Biochemist: This site on the EthD domain-containing protein from Clonostachys mixes nonpolar leucines, valines and prolines with charged lysines and arginine. How does a nanobody cover the greasy parts while satisfying the polar groups among them?

The target is: MVAINLTILYPNNDDIKFNFEYFVGTHVPKLTAALKDLGLVGWEVVKYSHGADGGVPAYQAGLILKWDDKEKLQAARDGPVKAELVADLPNFSNQKPTVLAGGIVSSS

The starting nanobody is: EVQVVESGGGLVQPGGSLRLSCAASGFSFSDPSLVLGWYRQAPGNQHERVAIIRSDGSTEYPDSVKGRFTISRDNAKNTGYLQMNSLKSEDTAVYYCATAIDRGGWDFDNYWGQGTQVTVSS

Predicted complex (target, then binder):
């Protein structure tokens, strides 16, 4: 069984409007509830405090989503849940996130 | 250049009306995945949604504006609208037009305008 990670990173810059309270309190619960029946097996919300140099981080928040079935992740991507998540983005962010998908090749 | 630009803001008395416009360039309102929304932000507050319209014509409004505000769009003109009636001092804010478009895969677009000021004052 192949573990798949979908990482969503929200930018941090002078022009962003980002409502972290809505993101954590409304967006993430709505997203994860909708994805639970579509194969989501775990998730984490991260609030980034600083970059590696101790300065302002390039991303202020992250959402890490985990699947154990690549085909279920792909079906979720191609289904109506993604459209609703895209429509919800302006409720908490005026800029789109960076989205990365990858297989977990090593873990502890 | 891809952008949305708001217009139609101004000063209005309580109980008055304004119509905001959102002109898009560089992309089409005919996109079947397009969601158009109006958002507002008063000083010291987070932005809040005041209306959305989806490509199928369905709309959503929060209770604070329901019955007073109407979102619409004219796909031929690539323009969205917010009709605001029965305006209250609490409606004073900068109003933003925003779009979300699903591009397939894990890709999408999110375009916001610069905002237009609406001031409701006697």
């Amino acid at each position: 069984m192949v573990a798949i990670n979908l990482t969503i990173l929200y930018p941090n810059n002078d022009d962003i409007k980002f409502n972290f309270e809505y993101f954590v309190g409304t967006h993430v619960p709505k997203l994860t509830a909708a994805l639970k029946d579509l194969g989501l097996v775990g998730w984490e919300v991260v609030k980034y405090s600083h970059g590696a140099d101790g300065g302002v981080p390039a991303y202020q928040a992250g959402l890490i989503l985990k699947w154990d079935d690549k085909e279920k992740l792909q079906a979720a991507r191609d289904g109506p849940v993604k459209a609703e998540l895209v429509a919800d983005l302006p409720n908490f962010s005026n800029q789109k996130p960076t989205v990365l998908a990858g297989g977990i090749v090593s873990s502890s | 250049e891809v952008q949305v630009v708001e217009s139609g803001g101004g000063l209005v008395q309580p109980g008055g009306s304004l119509r905001l416009s959102c002109a898009a360039s560089g992309f089409s309102f005919s996109d079947p995945s397009l969601v158009l929304g109006w958002y507002r932000q008063a000083p010291g507050n987070q932005h809040e949604r005041v209306a959305i319209i989806r490509s199928d014509g369905s709309t959503e409004y929060p209770d604070s504006v329901k019955g007073r505000f109407t979102i619409s769009r004219d796909n031929a003109k690539n323009t969205g609208y917010l009709q605001m009636n029965s305006l209250k001092s609490e409606d004073t804010a900068v109003y933003y037009c925003a779009t979300a478009i699903d591009r397939g895969g894990w890709d999408f677009d999110n375009y916001w305008g610069q905002g237009t000021q609406v001031t409701v004052s006697s």

Structural biologist: It begins by using mostly CDR3, helped by framework residues. All the structures and binding effects here are computed, and none has been checked by experiment. Numbering is sequential along each chain, not by an antibody scheme. Each mutant is built on and compared with the best design so far, the reference.

Biochemist: Could you tell me whether R54Y with D107E improves predicted affinity?

Structural biologist: Binder Arg54, in CDR2, grazes target Glu84, while Asp107, in CDR3, has a salt bridge to target Lys96 and a backbone hydrogen bond to Lys82. Predicted affinity drops. The mutant has no reliable pose, so neither mutation can be singled out.

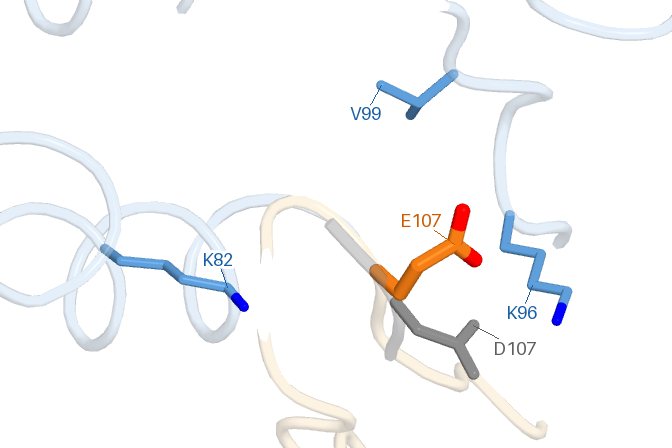
D107E beside target Lys82, Lys96 and Val99, with the old side chain gray, the new one orange and target residues blue. These views use one predicted model apiece and draw its polar contacts as dashes; the text counts only contacts that most of the models share.

Biochemist: Are I101V and D102I, in CDR3, tolerated together?

Structural biologist: Binder Ile101 only brushes target Val86, and Asp102 lies against target Lys82, forming a salt bridge. No, much of the predicted affinity is lost, and no clear pose emerges. Removing the charge pair is a plausible cause, though it is not isolated.

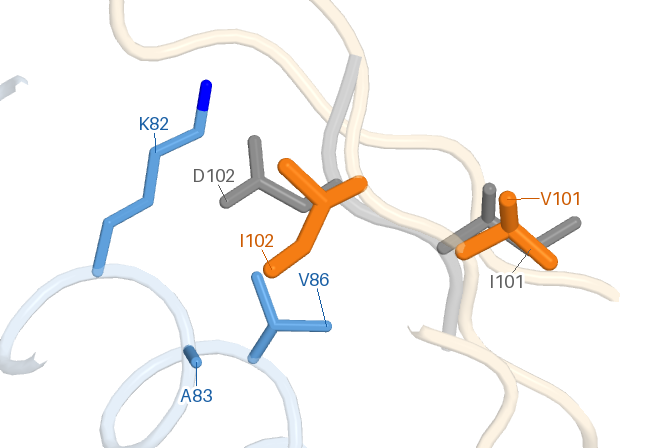
D102I and I101V with target Lys82, Ala83 and Val86.

Biochemist: Is the A100Y mutant expected to be worse at binding than the reference?

Structural biologist: Binder Ala100, in CDR3, sits against Val86 and Pro90 on a helical stretch of the target. Yes, it is predicted to be far worse. Its placement is uncertain, but a space that suits a methyl group probably cannot take a phenol ring.

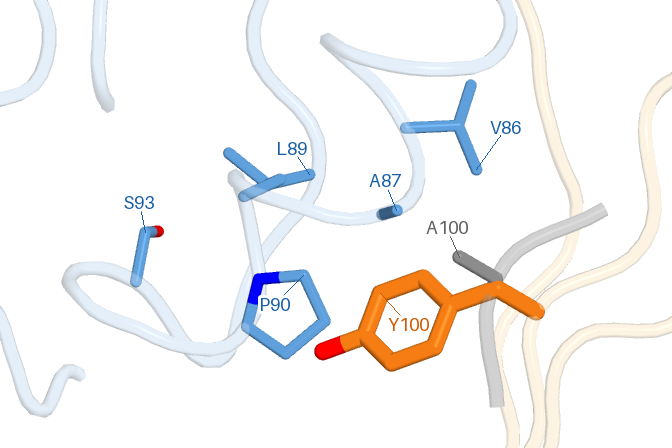
A100Y with target Val86, Ala87, Leu89 and Pro90.

Biochemist: Does N110D do anything to modelled binding at all?

Structural biologist: Binder Asn110, in CDR3, touches target Leu89 and hydrogen bonds to the backbone of Ser93. Yes, it greatly weakens predicted binding, leaving no dependable pose. Aspartate lacks the amide's hydrogen bond donor and may put a charge against nonpolar surface and backbone carbonyls.

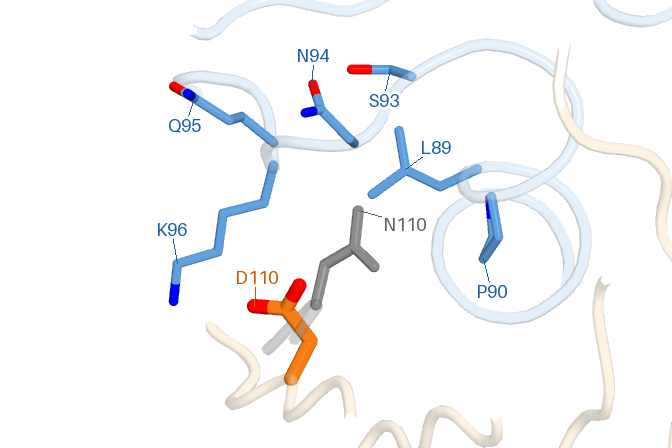
N110D with target Leu89, Pro90 and Ser93.

Biochemist: Would you tell me whether N110L improves computed affinity?

Structural biologist: It replaces the same asparagine, with its contacts to target Leu89 and Ser93. Yes, predicted affinity improves, and this becomes the reference. Leu110 gives up the hydrogen bond but nestles against target Leu89, Pro90, Asn94, Gln95 and Lys96, and binder Arg49 gains contact with target Asn91. Broader nonpolar packing seems worth more here than the polar bond.

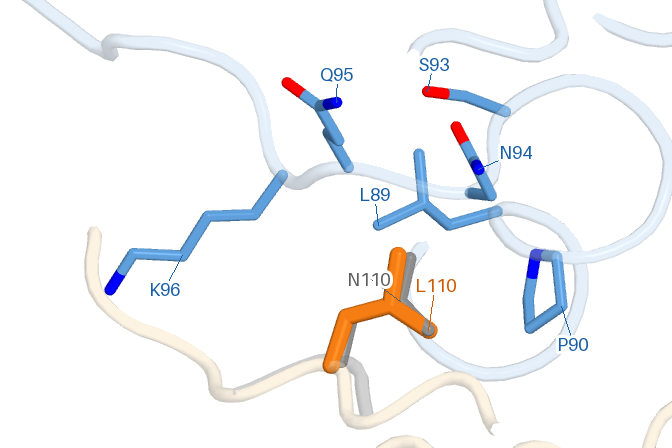
N110L with target Leu89, Pro90, Asn94, Gln95 and Lys96.

Biochemist: Can CDR3 take G105A and F108T without losing predicted affinity?

Structural biologist: The backbone of binder Gly105 hydrogen bonds to target Lys82. Binder Phe108 rests on target Val86, Leu89, Lys96 and Pro97, with a backbone hydrogen bond to Lys96. Yes, predicted affinity is about unchanged, and the reference stays. Ala105 just skims target Arg77 and Lys82, and Thr108 keeps only Val86 and Leu89. The contacts do not explain why those losses cost so little.

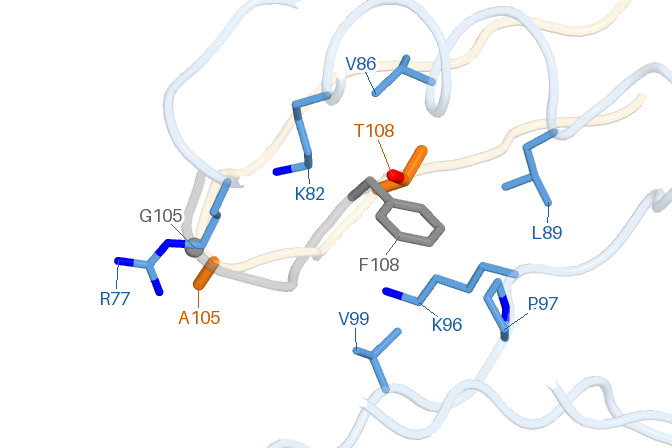
F108T and G105A with target Arg77, Lys82, Val86, Leu89 and Lys96.

Biochemist: Is the mutant with S33G and W106Y expected to be a worse binder than the reference?

Structural biologist: Binder Ser33, in CDR1, has no lasting target contact, while Trp106, in CDR3, covers target Leu6, Leu73, Arg77 and Val99. No, it is predicted to be better, and both mutations are carried forward. Tyr106 meets target Leu6, Arg77 and Ala101, binder Asp102 now touches target Ala83, and Gly33 still makes no steady contact. The smaller ring may fit better where strand meets helix, but the glycine could contribute indirectly.

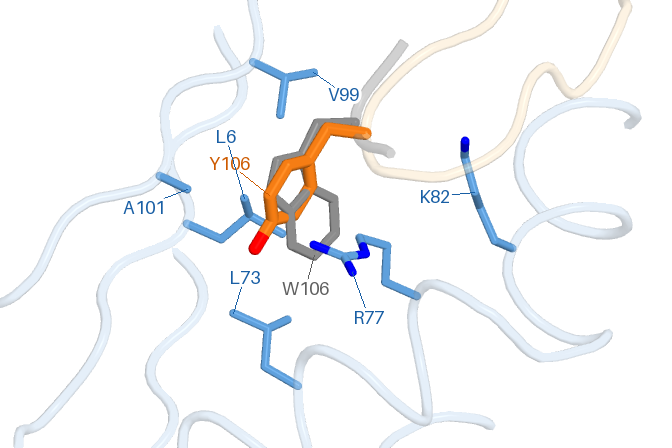
W106Y with target Leu6, Leu73, Arg77, Val99 and Ala101.

Biochemist: Does D107Q have any effect on computed binding?

Structural biologist: Binder Asp107 still pairs with target Lys96 and bonds through its backbone to Lys82. Not really: the prediction is neutral, and the reference stands. Gln107 keeps the backbone bond without the salt bridge, suggesting that this charge pair adds little.

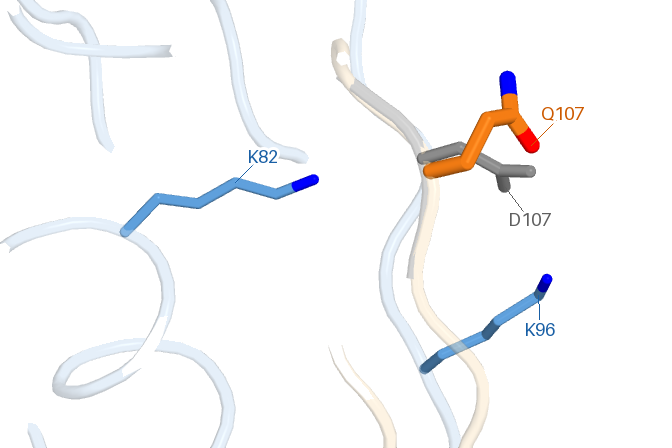
D107Q with target Lys82 and Lys96.

Biochemist: I'd like to know whether G104T with D107L improves modelled affinity.

Structural biologist: Both of these CDR3 residues make backbone hydrogen bonds to target Lys82, and Asp107 has its bridge to Lys96. No, predicted affinity drops sharply. Neither new residue keeps a steady contact, binder Asp102 stops packing against target Lys82, and binder His47 loses its hold on target Asn91. The loop may be changing shape, with effects reaching the framework.

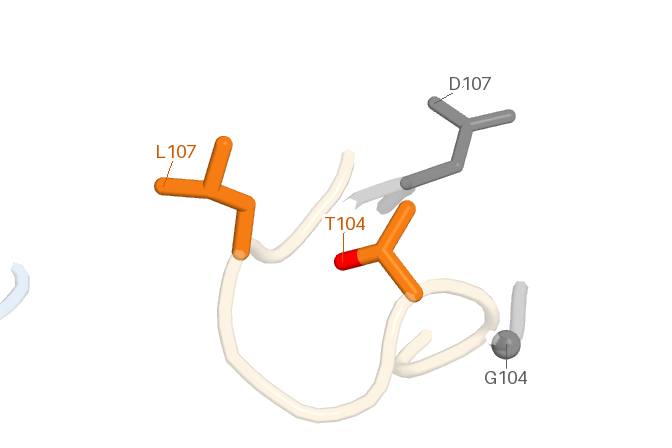
D107L and G104T, with the old binder laid onto the new pose.

Biochemist: Is D56G with Y106W tolerated?

Structural biologist: Binder Asp56, in CDR2, makes no persistent contact, and Tyr106 lies on target Leu6, Arg77 and Ala101. No, predicted affinity is lost. Trp106 reaches target Leu73 instead of Ala101, binder His47 gains a backbone hydrogen bond to target Asn19, and Gly56 remains unengaged. This again hints that tyrosine fits better, though again a second mutation comes along.

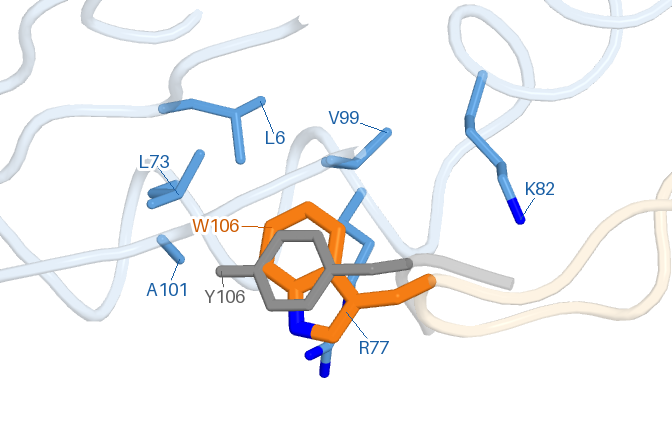
Y106W with target Leu6, Leu73, Arg77 and Ala101.

Biochemist: Is the F108K mutant predicted to bind worse than the reference?

Structural biologist: Binder Phe108 now spans target Val86, Leu89, Lys96, Pro97 and Val99, keeping its backbone bond to Lys96. Yes, it is predicted to be far worse, with no convincing pose. Since threonine is tolerated alongside G105A, the likely trouble is less the missing ring than a positive charge on a greasy patch beside a target lysine.

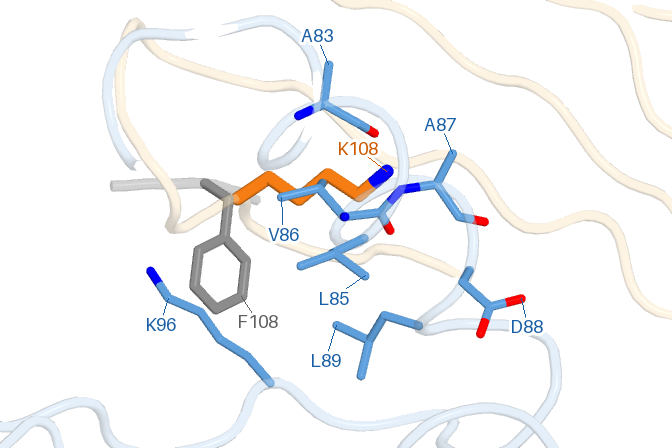
F108K laid onto the earlier design's pose, with target Val86, Leu89 and Lys96.

Biochemist: Do I101V and F108W together do anything to modelled binding?

Structural biologist: Binder Ile101 grazes target Val86, and Phe108 fills the patch just described. Yes, they weaken predicted binding. Val101 still grazes Val86, while Trp108 keeps the backbone bond but trades target Leu89 for Lys82. Binder Asp102 and Tyr106 gain target Val86 and Val99, respectively. The larger ring may sit less well, although the valine could share the blame.

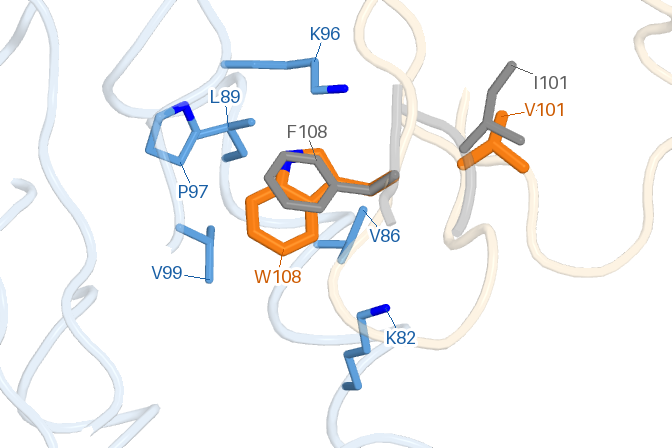
F108W and I101V with target Lys82, Val86, Leu89 and Lys96.

Biochemist: Can you say whether A98M with D107Y is expected to improve affinity?

Structural biologist: Binder Ala98, at the start of CDR3, lightly touches target Pro90, and Asp107 engages target Lys82 and Lys96. No, predicted affinity falls steeply. Both mutations add bulk, so crowding is possible, but there is no trustworthy pose to show it.

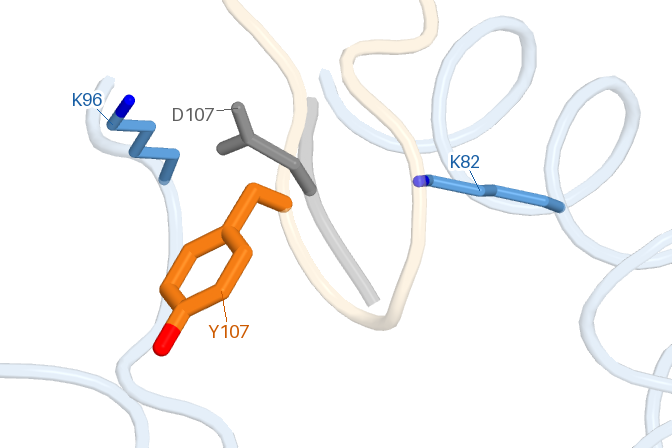
D107Y with target Lys82 and Lys96.

Biochemist: Are D31E and G104P tolerated without loss of computed affinity?

Structural biologist: Binder Asp31, in CDR1, has no stable contact, and the Gly104 backbone hydrogen bonds to target Lys82. Yes, and predicted affinity even improves, so both join the reference. Glu31 is likewise unengaged and Pro104 only brushes Lys82, but the backbone of binder Arg103 now bonds to that lysine. Proline may stiffen the loop in a useful shape, though its effect is not isolated.

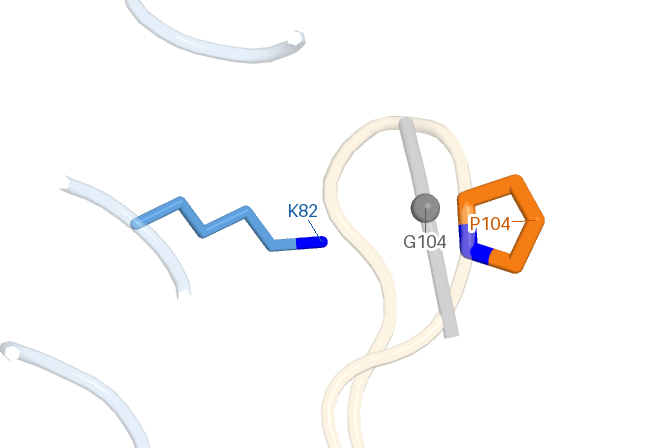
G104P with target Lys82.

Biochemist: Is the mutant with R103E and D109Q, both in CDR3, expected to be worse at binding?

Structural biologist: Binder Arg103 has that backbone bond to target Lys82, and Asp109, initially salt-bridged to target Lys96, now hardly reaches it. No, predicted binding is about equivalent, and the reference is kept. Glu103 and Gln109 reproduce those contacts. Even charge reversal passes, probably because position 103 interacts through its main chain.

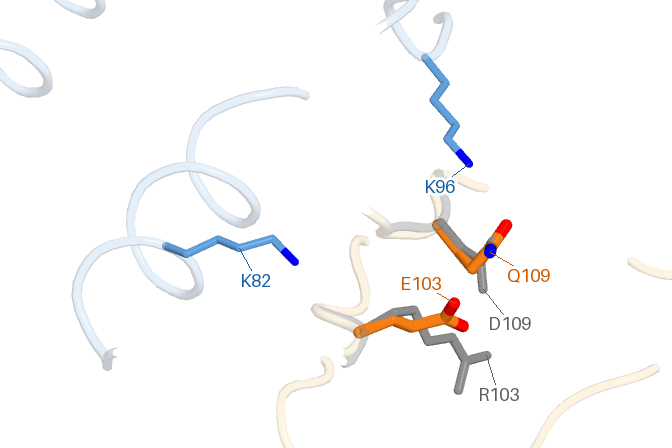
R103E and D109Q with target Lys82 and Lys96.

Biochemist: Does D107F with D109Y change modelled binding at all?

Structural biologist: Binder Asp107 holds target Lys82 and Lys96, while Asp109 skims Lys96. Yes, predicted binding is much weaker. The nanobody adopts a different pose, with Phe107 against target Leu6, Arg77, Val99, Leu100 and Ala101 and bonded backbone to backbone with Val99. Tyr109 lies on target Lys96. These contacts apparently fail to make up for the earlier arrangement.

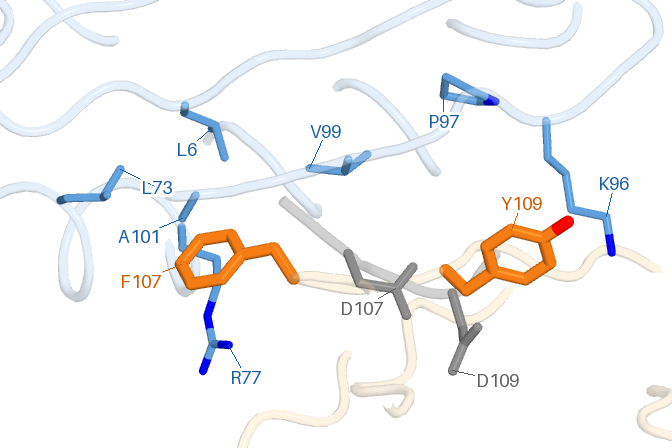
D107F and D109Y with target Leu6, Arg77, Lys96, Val99 and Ala101, the old binder laid onto the new pose.

Biochemist: Could you tell me whether Y106I with D107F improves computed affinity?

Structural biologist: Binder Tyr106 now covers target Leu6, Leu73, Arg77 and Ala101, and Asp107 links target Lys82 and Lys96. No, predicted affinity drops. Ile106 retains only Arg77, and Phe107 only the backbone bond to Lys82. Binder Asp102 gains target Val86, and Asp109 bridges to target Lys96. Lost ring coverage at 106 is a plausible cause, but Phe107 may also hurt.

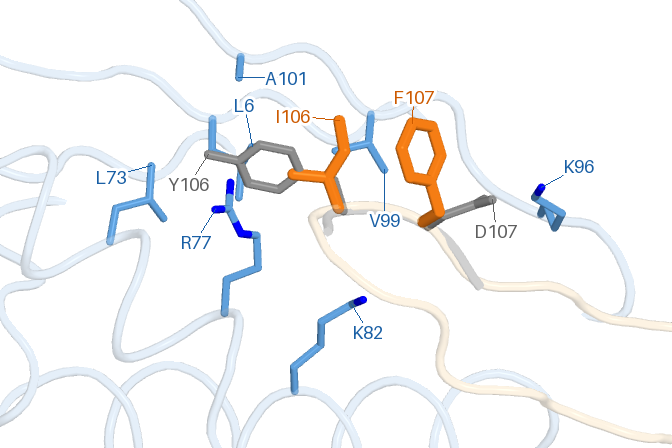
Y106I and D107F with target Leu6, Leu73, Arg77, Lys82 and Lys96.

Biochemist: Which design comes out best overall?

Structural biologist: The one carrying D31E, S33G, G104P, W106Y and N110L. It is predicted to bind far better than the start, and its interface is modelled with confidence.

Its sequence is: EVQVVESGGGLVQPGGSLRLSCAASGFSFSEPGLVLGWYRQAPGNQHERVAIIRSDGSTEYPDSVKGRFTISRDNAKNTGYLQMNSLKSEDTAVYYCATAIDRPGYDFDLYWGQGTQVTVSS

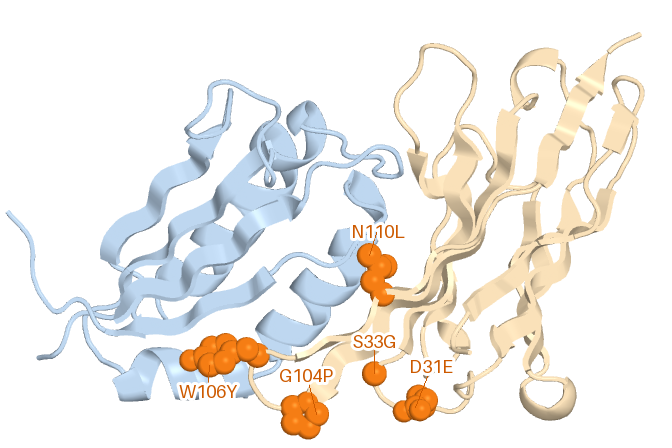
The final complex, with the target pale blue, the binder pale orange and side chains that differ from the start as orange spheres.

Biochemist: So what does this target want from a binder?

Structural biologist: The predictions favor closely sized, largely nonpolar side chains in CDR3. The clearest cases are leucine at 110, against target Leu89 and Pro90, and a small alanine at 100, against Val86 and Pro90. Phenylalanine suits 108, though threonine appears tolerable. Tyrosine at 106 and proline at 104 are favored too, on evidence from paired mutations.

On the polar side, the favored design surrounds target Lys82 with binder Asp102 and the backbone at 103, 105 and 107. Framework residues Tyr39, Gln41, His47, Tyr96 and Trp112 extend the interface around target Lys17 and Pro90 to Asn94, but no mutant probes them. Charge seems dispensable at binder 107 and 109, and reversible at 103.

The predictions argue against tyrosine at 100, lysine at 108 and aspartate at 110. Less directly, they discourage removing Asp102, enlarging 108, or putting a large hydrophobic residue at 107, since every mutant with those changes fares worse.